# Nanobody edits against a MarR family regulator

The target is a MarR family winged helix-turn-helix transcriptional regulator from the Bacteroidota/Chlorobiota group.

Target sequence: MLDKCLYFSVNSLSRIMGRLADESFGPTALSPSHAILLTTINENPGIGPNELSKILQIAPSTVTRFVDVLEKRGLIYREIEGKLSKIYNTEKGINLQPVIKSCWDSLYESYTEKLGERLSGVLNDLVKESSKKLE

Starting nanobody (VHH), numbered sequentially rather than by an antibody scheme: QVQLVESGGGLVQAGGSLRLSCVVSGSISGVLYMGWYRQAPGKQRELVAAIFRDGVALYVDSVKGRFTISKDNAKKTVYLQMNSLKPEDTADYFCNLKSSNRDIPDVWGQGTQVTVSS

Predicted complex (target, then binder):
């Protein structure tokens, strides 16, 4: 039965949360995934694509595609040192970080209004614990 | 339910200023952000500026430094101060409220016309 299936329930909630996150980020013209990448680069100046792939647990081809999008928008730049690519935020990218934080805060507040802070926190802890156990 | 009423549009000379107001009435829940959009004849509606619950603002590049979005929570009002107006700013301006509440889709005002003459 679908109402007792953890797989179905997790995916259903994921789609709902994804829609809410997309809506929160609407004014930025960034997806939440691009915003996470931009923030990760801001916290790790000079990070390379391989380390980004590891930190974010996304495919290298996805990292390349996202980095290309962010660079085209003037939010990051690359420096080449031999075979290594080092990635940095531009001033435009740095200046977007407070807006990105506000998008995350709006999302957090919107779902905690409905779930309550206690339930939201317990749910997050259970999901993180379950993910660790199932790896 | 939730209604948005814009005001403050009009005809102004290039280089002039206008202040748009958007008054919110009704019950507000799950608000993600509020924003100002504009639509010139024959063109798609585009974002101008957005303001989040915490007061942080976002502007499109074409208006940055000239326009300021702000809010007054006590009056349930969002403002758009438009300075150094250009003929390219001529459009219908719409206030928008984006909510995570699925019973309240994107809420839009009726619009207010801004015409900038050279």
């Amino acid at each position: 039965m679908l109402d007792k299936c953890l797989y179905f329930s997790v995916n259903s909630l994921s789609r709902i949360m994804g829609r809410l996150a997309d809506e929160s980020f609407g004014p930025t013209a960034l997806s939440p995934s691009h915003a996470i990448l931009l923030t990760t680069i801001n916290e790790n100046p000079g990070i390379g694509p391989n380390e980004l792939s590891k930190i974010l647990q996304i495919a290298p081809s996805t990292v390349t595609r996202f980095v290309d999008v962010l660079e085209k928008r003037g939010l990051i730049y690359r420096e080449i040192e031999g075979k290594l690519s080092k990635i940095y935020n531009t001033e435009k990218g740095i200046n977007l970080q407070p807006v990105i934080k506000s998008c995350w805060d709006s999302l957090y507040e919107s779902y905690t209004e409905k779930l309550g802070e206690r339930l939201s926190g317990v749910l997050n802890d259970l999901v993180k614990e379950s993910s660790k156990k199932l790896e | 339910q939730v209604q948005l009423v814009e005001s403050g549009g009009g005809l102004v000379q290039a280089g002039g200023s206008l202040r748009l107001s958007c008054v919110v009435s009704g019950s507000i829940s799950g608000v993600l952000y509020m924003g100002w959009y504009r639509q010139a004849p024959g063109k798609q509606r585009e974002l101008v500026a957005a303001i989040f619950r915490d007061g942080v603002a976002l502007y499109v590049d074409s208006v940055k430094g000239r326009f300021t979005i702000s809010k007054d929570n006590a009056k349930k009002t969002v403002y758009l101060q438009m300075n150094s107006l250009k003929p390219e700013d001529t459009a219908d301006y719409f206030c928008n409220l984006k909510s995570s509440n699925r019973d309240i889709p994107d809420v839009w005002g009726q619009g207010t016309q801004v015409t900038v003459s050279s």

All structures and binding effects described here are computed, and only experiments could confirm them.

## Step 1: F52L/S100Y

F52L/S100Y is predicted to diminish binding sharply relative to the starting design, which remains the reference. In the binder's CDR2, F52 rests against target P27, V99, S102 and C103, while S100 in CDR3 only grazes the target. The variant has no reliable modelled pose. Leucine may fill the ring's space poorly, or tyrosine may crowd the edge of the site.

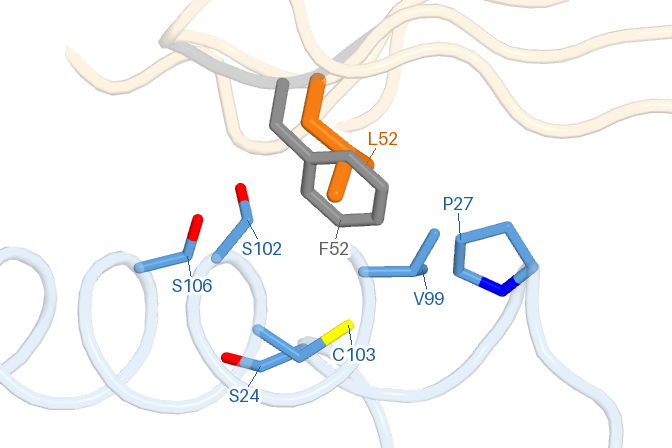
F52L near target P27, V99, S102 and C103, with the old side chain gray, the new one orange and target residues blue. Throughout, dashed lines are the polar contacts of just the one model drawn; some don't hold up in repeat predictions, and the text doesn't count them.

## Step 2: G30Q/Y33R

With G30Q/Y33R, predicted binding diminishes greatly. In the reference's CDR1, the G30 backbone hydrogen-bonds to target E113 and Y33 lies against target P27. The variant cannot be placed with confidence, but arginine is plausibly a poor partner for a nonpolar proline ring, and replacing glycine may restrict the loop.

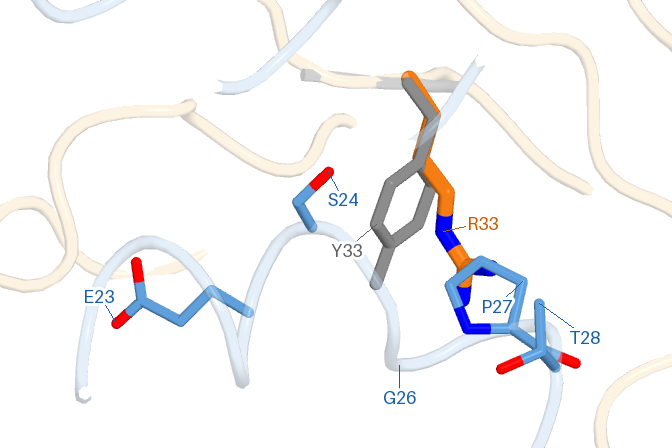
Y33R overlaid on the reference pose, near target E23, S24 and P27.

## Step 3: L32T/Y33P

L32T/Y33P is expected to diminish binding severely. Binder L32 contacts target E23, S24 and S106 and makes a backbone hydrogen bond to S106. No dependable pose emerges for the variant. Proline removes the aromatic ring that meets target P27 and constrains the backbone, so it could disturb the neighbouring position as well.

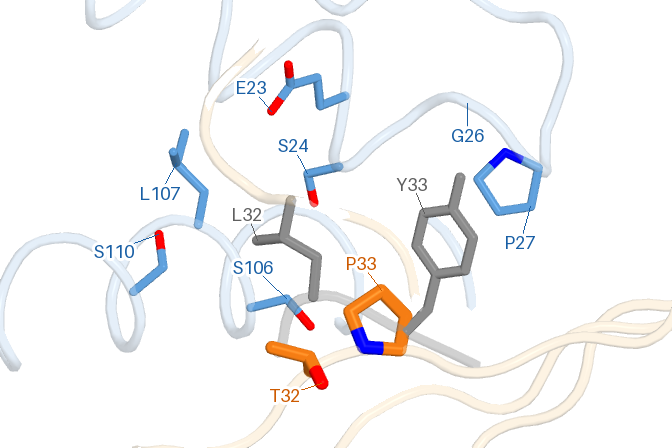
L32T/Y33P overlaid on the reference pose, beside target E23, S24, P27 and S106.

## Step 4: L32F/Y33V

For L32F/Y33V, the prediction is greatly diminished binding. The pair adds bulk where binder L32 meets target S24 and S106, and removes it where Y33 meets target P27. The resulting contacts are uncertain. Since both new residues are nonpolar, hydrophobicity alone seems insufficient here, and shape probably matters too.

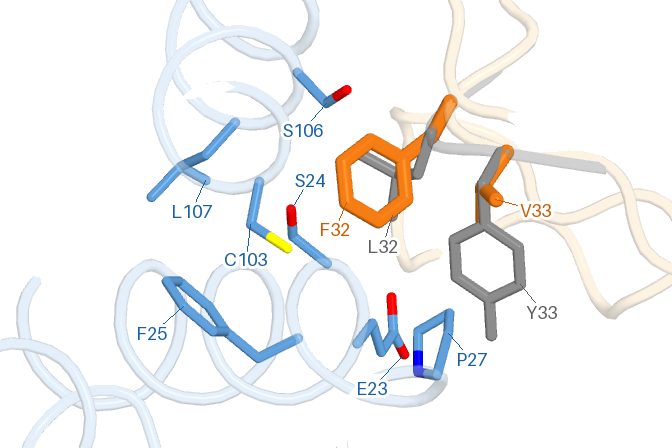
L32F/Y33V laid onto the reference pose, with target E23, S24, P27 and S106.

## Step 5: Y33I/R53S/L58D

Y33I/R53S/L58D is predicted to diminish binding steeply. In the reference, R53 forms salt bridges with target E109 and E113, and L58 covers target P27, T28 and V99. Serine cannot make those bridges, aspartate brings a charge to a largely nonpolar patch, and the Y33 ring is gone. With no trustworthy pose, any of these could be responsible.

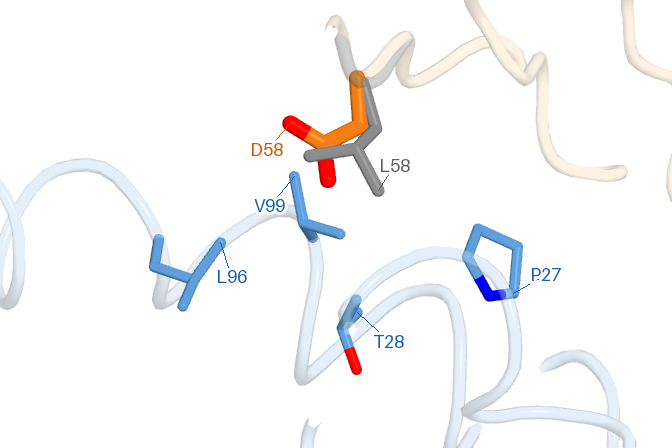
L58D laid onto the reference pose, near target P27, T28, L96 and V99.

## Step 6: L32E/V56P/K98I

Combining L32E/V56P/K98I greatly diminishes modelled binding. Binder L32 and K98 both touch target E23, and binder V56 sits against target V99 and S102. The variant's placement is unresolved. Adding an acid while removing a lysine near that glutamate may create repulsion, and proline may distort CDR2.

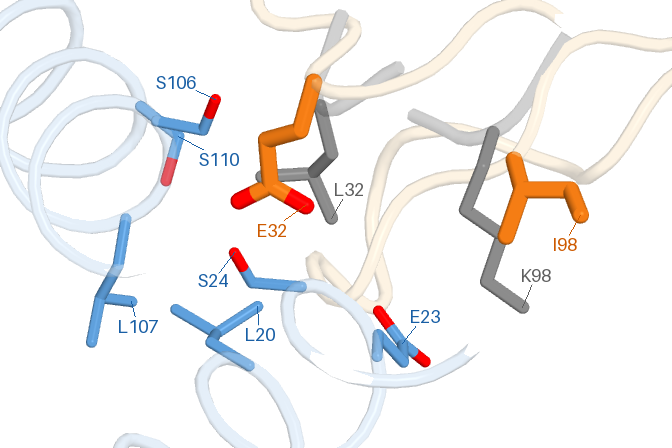
L32E/K98I superimposed on the reference pose, near target L20, E23, S24 and S106.

## Step 7: D54Q/R102V

D54Q/R102V is predicted to diminish binding, so the starting design is still the reference. The edits relieve like-charge pairings of binder D54 with target D105 and binder R102 with target R19, and V102 gains contact with target R19 and L20. However, Q54 merely rests against target S102, where D54 makes a hydrogen bond. That bond may be worth more than the charge relief, although neither edit is tested alone.

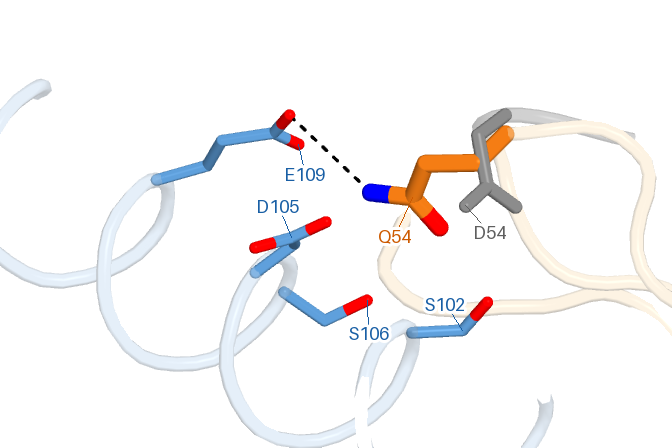
D54Q with target S102, D105, S106 and E109.

## Step 8: L32I/F52Y/D54N

L32I/F52Y/D54N is predicted to boost binding and becomes the reference. Binder Y52 keeps its ring against target P27, S102 and C103, loses contact with V99, and adds a hydrogen bond to the target's S24 backbone. Binder N54 retains the hydrogen bond to S102 without a charge beside target D105. I32 still meets target E23 and S24 but gives up S106, while binder S100 settles against target S110.

The tyrosine hydroxyl is an attractive explanation, since it adds a polar anchor to a ring that already fits, but the gain belongs to the three edits together.

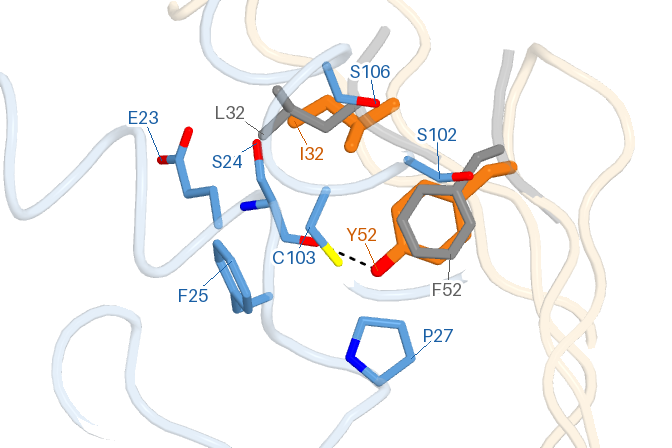
L32I/F52Y among target E23, S24, P27, S102, C103 and S106.

## Step 9: I28V/L58F

Adding I28V/L58F boosts predicted binding, and both edits carry forward into the reference. Binder F58 keeps the leucine's contacts with target P27, T28 and V99 and also reaches L96. Binder position 28 has no consistent target contact before or after, and elsewhere binder R102 stops packing against target R19. Broader coverage of the nonpolar patch by the larger ring is the likeliest reason, though an indirect effect of I28V cannot be excluded.

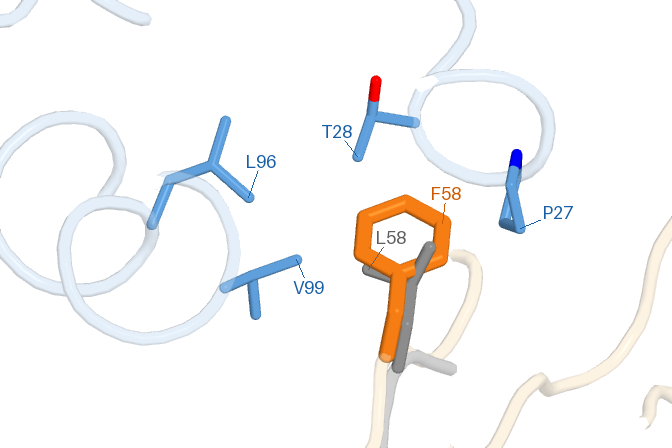
L58F beside target P27, T28, L96 and V99.

## Step 10: I32F/S100L/R102M

I32F/S100L/R102M is expected to diminish binding sharply. In the reference, I32 touches target S24, S100 touches target S110, and R102 just brushes target K114. The variant finds no convincing pose. Larger side chains at binder positions 32 and 100 may not fit against the target helices, which would agree with steps 1 and 4.

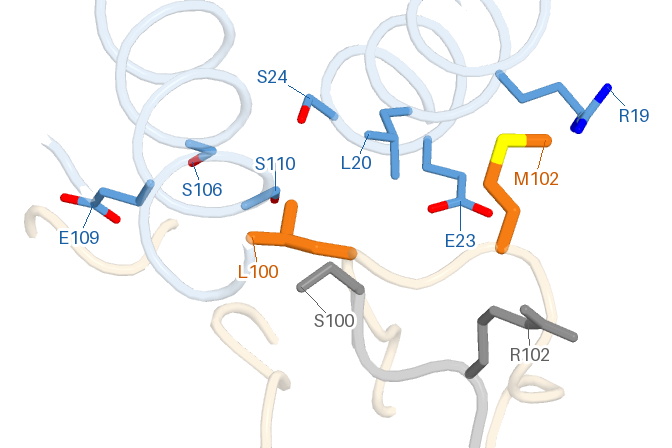
S100L/R102M overlaid on the reference pose, near target R19, L20, E23 and S110.

## Step 11: N54D

On its own, N54D is predicted to boost binding, and the restored aspartate joins the reference. Both side chains hydrogen-bond to target S102, and aspartate brings back the like charge near target D105, so the contacts do not explain the gain. The result suggests that the step 8 combination improves in spite of D54N, and shows why an edit accepted within a group deserves a separate test.

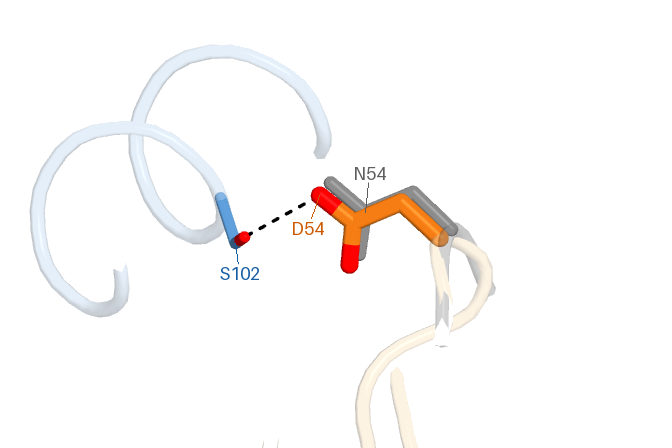
N54D next to target S102.

## Step 12: G30L/Y33R/F58V

With G30L/Y33R/F58V, computed binding diminishes greatly. Binder G30 now only skims target E113, but Y33 and F58 both lie against target P27, and F58 extends to T28, L96 and V99. The new contacts cannot be assigned reliably. Losing both rings probably uncovers much of this patch.

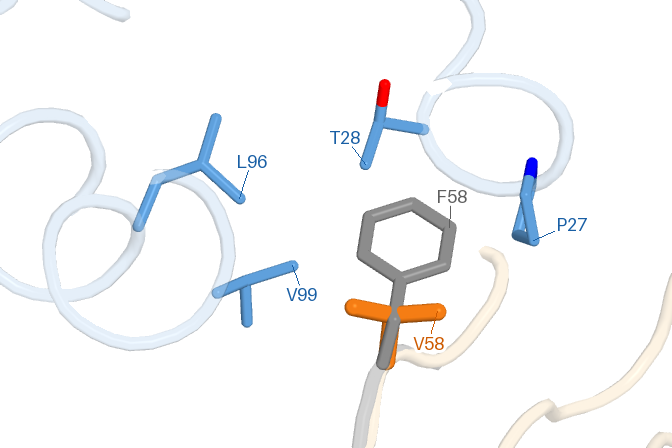
F58V laid onto the reference pose, with target P27, T28, L96 and V99.

## Step 13: A57G

A57G is predicted to leave binding essentially unchanged and is not carried forward. Either residue makes only glancing contact with target V99, so the alanine methyl appears to contribute little, even though its neighbours in CDR2 both engage the target.

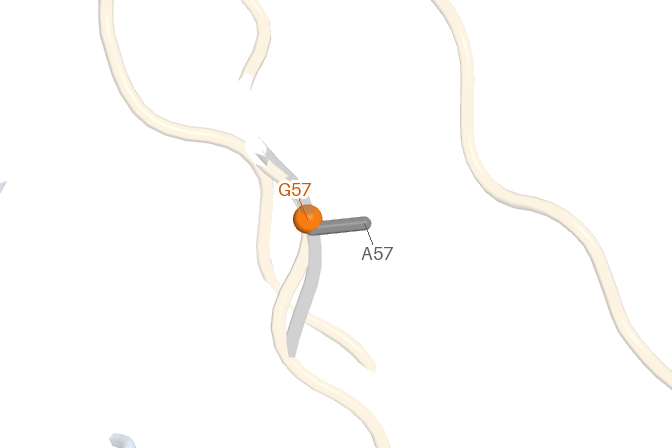
A57G, with no target residue close enough to be drawn.

## Step 14: Y52F/V56M/F58T

Y52F/V56M/F58T is predicted to diminish binding by a wide margin. Binder F52 still contacts target P27, S102 and C103 but lacks the hydrogen bond to the S24 backbone. T58 holds on to target P27 and V99 while losing T28 and L96. M56 adds target S102 to the valine's contacts with P98 and V99. The losses support roles for the tyrosine hydroxyl and the ring at position 58, without separating them from any cost of methionine.

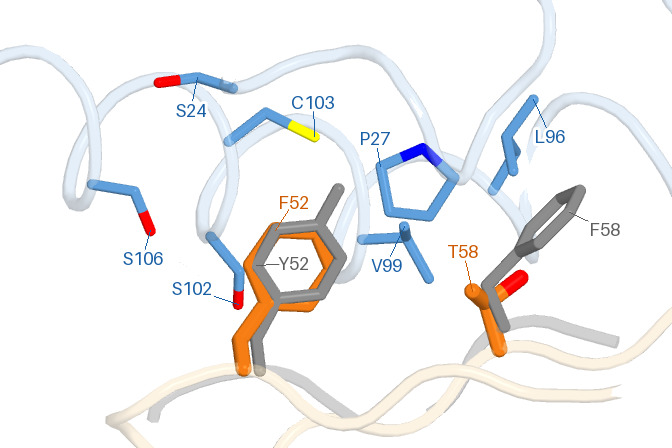
Y52F/F58T among target S24, P27, L96, V99, S102 and C103.

## Step 15: I32W/Y52H/V56F

For I32W/Y52H/V56F, expected binding diminishes severely. In the reference, compact side chains suffice at I32, against target S24, and at V56, against target P98 and V99. Large rings may crowd both sites, and histidine may fall short of the target backbone that Y52 reaches. The variant's pose is too uncertain to check either idea.

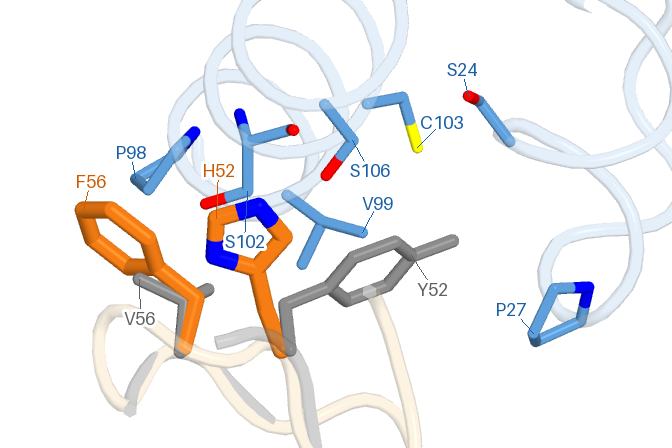
Y52H/V56F superimposed on the reference pose, near target S24, P27, P98, V99 and S102.

## Step 16: Y52D

Y52D alone is predicted to diminish binding drastically. It removes the ring that lies against target P27, S102 and C103, along with the hydroxyl that reaches the S24 backbone, and no credible pose remains. A short carboxylate would probably leave a gap and be costly to bury without a charged partner.

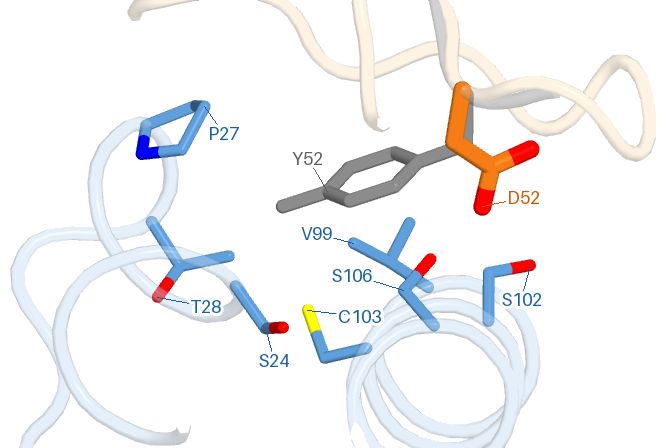
Y52D overlaid on the reference pose, among target S24, P27, S102 and C103.

## Step 17: A50L

The single edit A50L greatly diminishes predicted binding. Binder A50 contacts target P27, as do Y33, L47, Y52 and F58 of the binder. The variant cannot be positioned reliably. A likely reading is that the small alanine leaves room for the target's proline and leucine takes that room away.

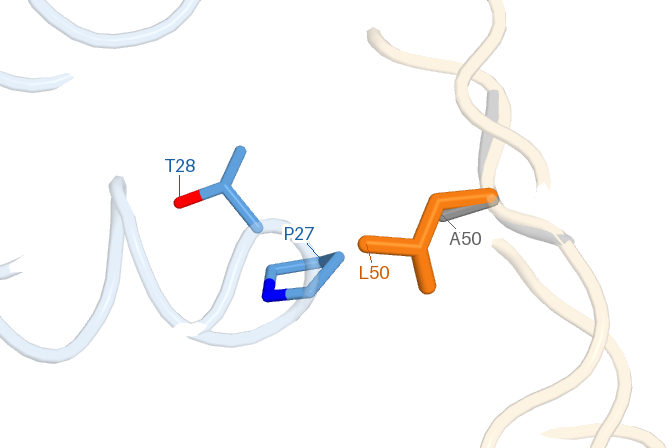
A50L laid onto the reference pose, beside target P27 and T28.

## Step 18: I32L/V56P/N101T

I32L/V56P/N101T is predicted to diminish binding strongly, leaving the reference in place. Binder I32 contacts target S24, V56 contacts target P98 and V99, and N101 lightly touches target K114. No well-defined complex emerges for the variant. Leucine at position 32 is tolerated in the starting design, so suspicion falls more on the CDR2 proline, which also appears in step 6 but is never tested alone.

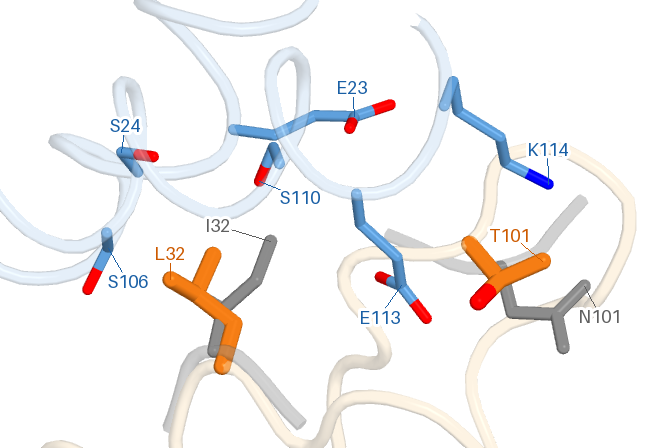
I32L/N101T superimposed on the reference pose, near target E23, S24, S106 and K114.

## Final design: I28V/L32I/F52Y/L58F

The best design overall is the reference from step 11. Its four net edits are predicted to boost binding greatly over the start, and its interface is modelled with moderate confidence.

Final sequence: QVQLVESGGGLVQAGGSLRLSCVVSGSVSGVIYMGWYRQAPGKQRELVAAIYRDGVAFYVDSVKGRFTISKDNAKKTVYLQMNSLKPEDTADYFCNLKSSNRDIPDVWGQGTQVTVSS

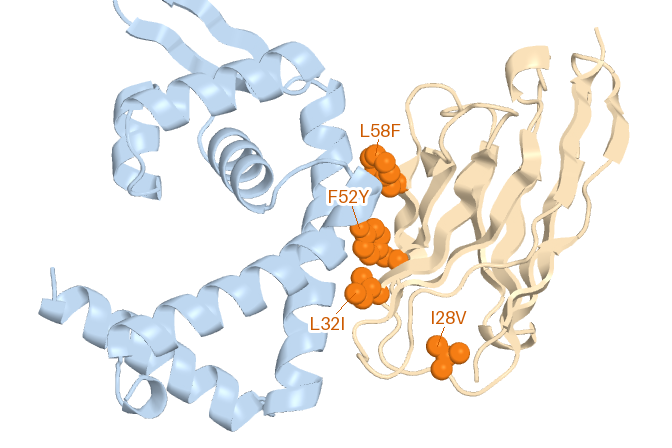
The whole final complex, with the target pale blue, the binder pale orange and the side chains that differ from the start as orange spheres.

The predictions favor a binder that surrounds target P27 with closely fitted side chains: Y33, L47, a small A50, and aromatic rings at 52 and 58. Tyrosine suits position 52, where it also hydrogen-bonds to the target's S24 backbone, and phenylalanine at 58 spans the patch out to target L96. At binder position 54, aspartate is preferred to asparagine as the partner of target S102, despite the nearby negative charge.

Around this core, the favored design keeps compact side chains at I32, V56 and S100, K98 against target E23, and salt bridges from R53, D61 and R102 to target E109, K92 and E23, respectively. The predictions argue most directly against added bulk at binder position 50 and a short acid at 52. Combined edits also caution against replacing Y33, large rings at 32, bulk at 100, proline at 56, and small or charged side chains at 58.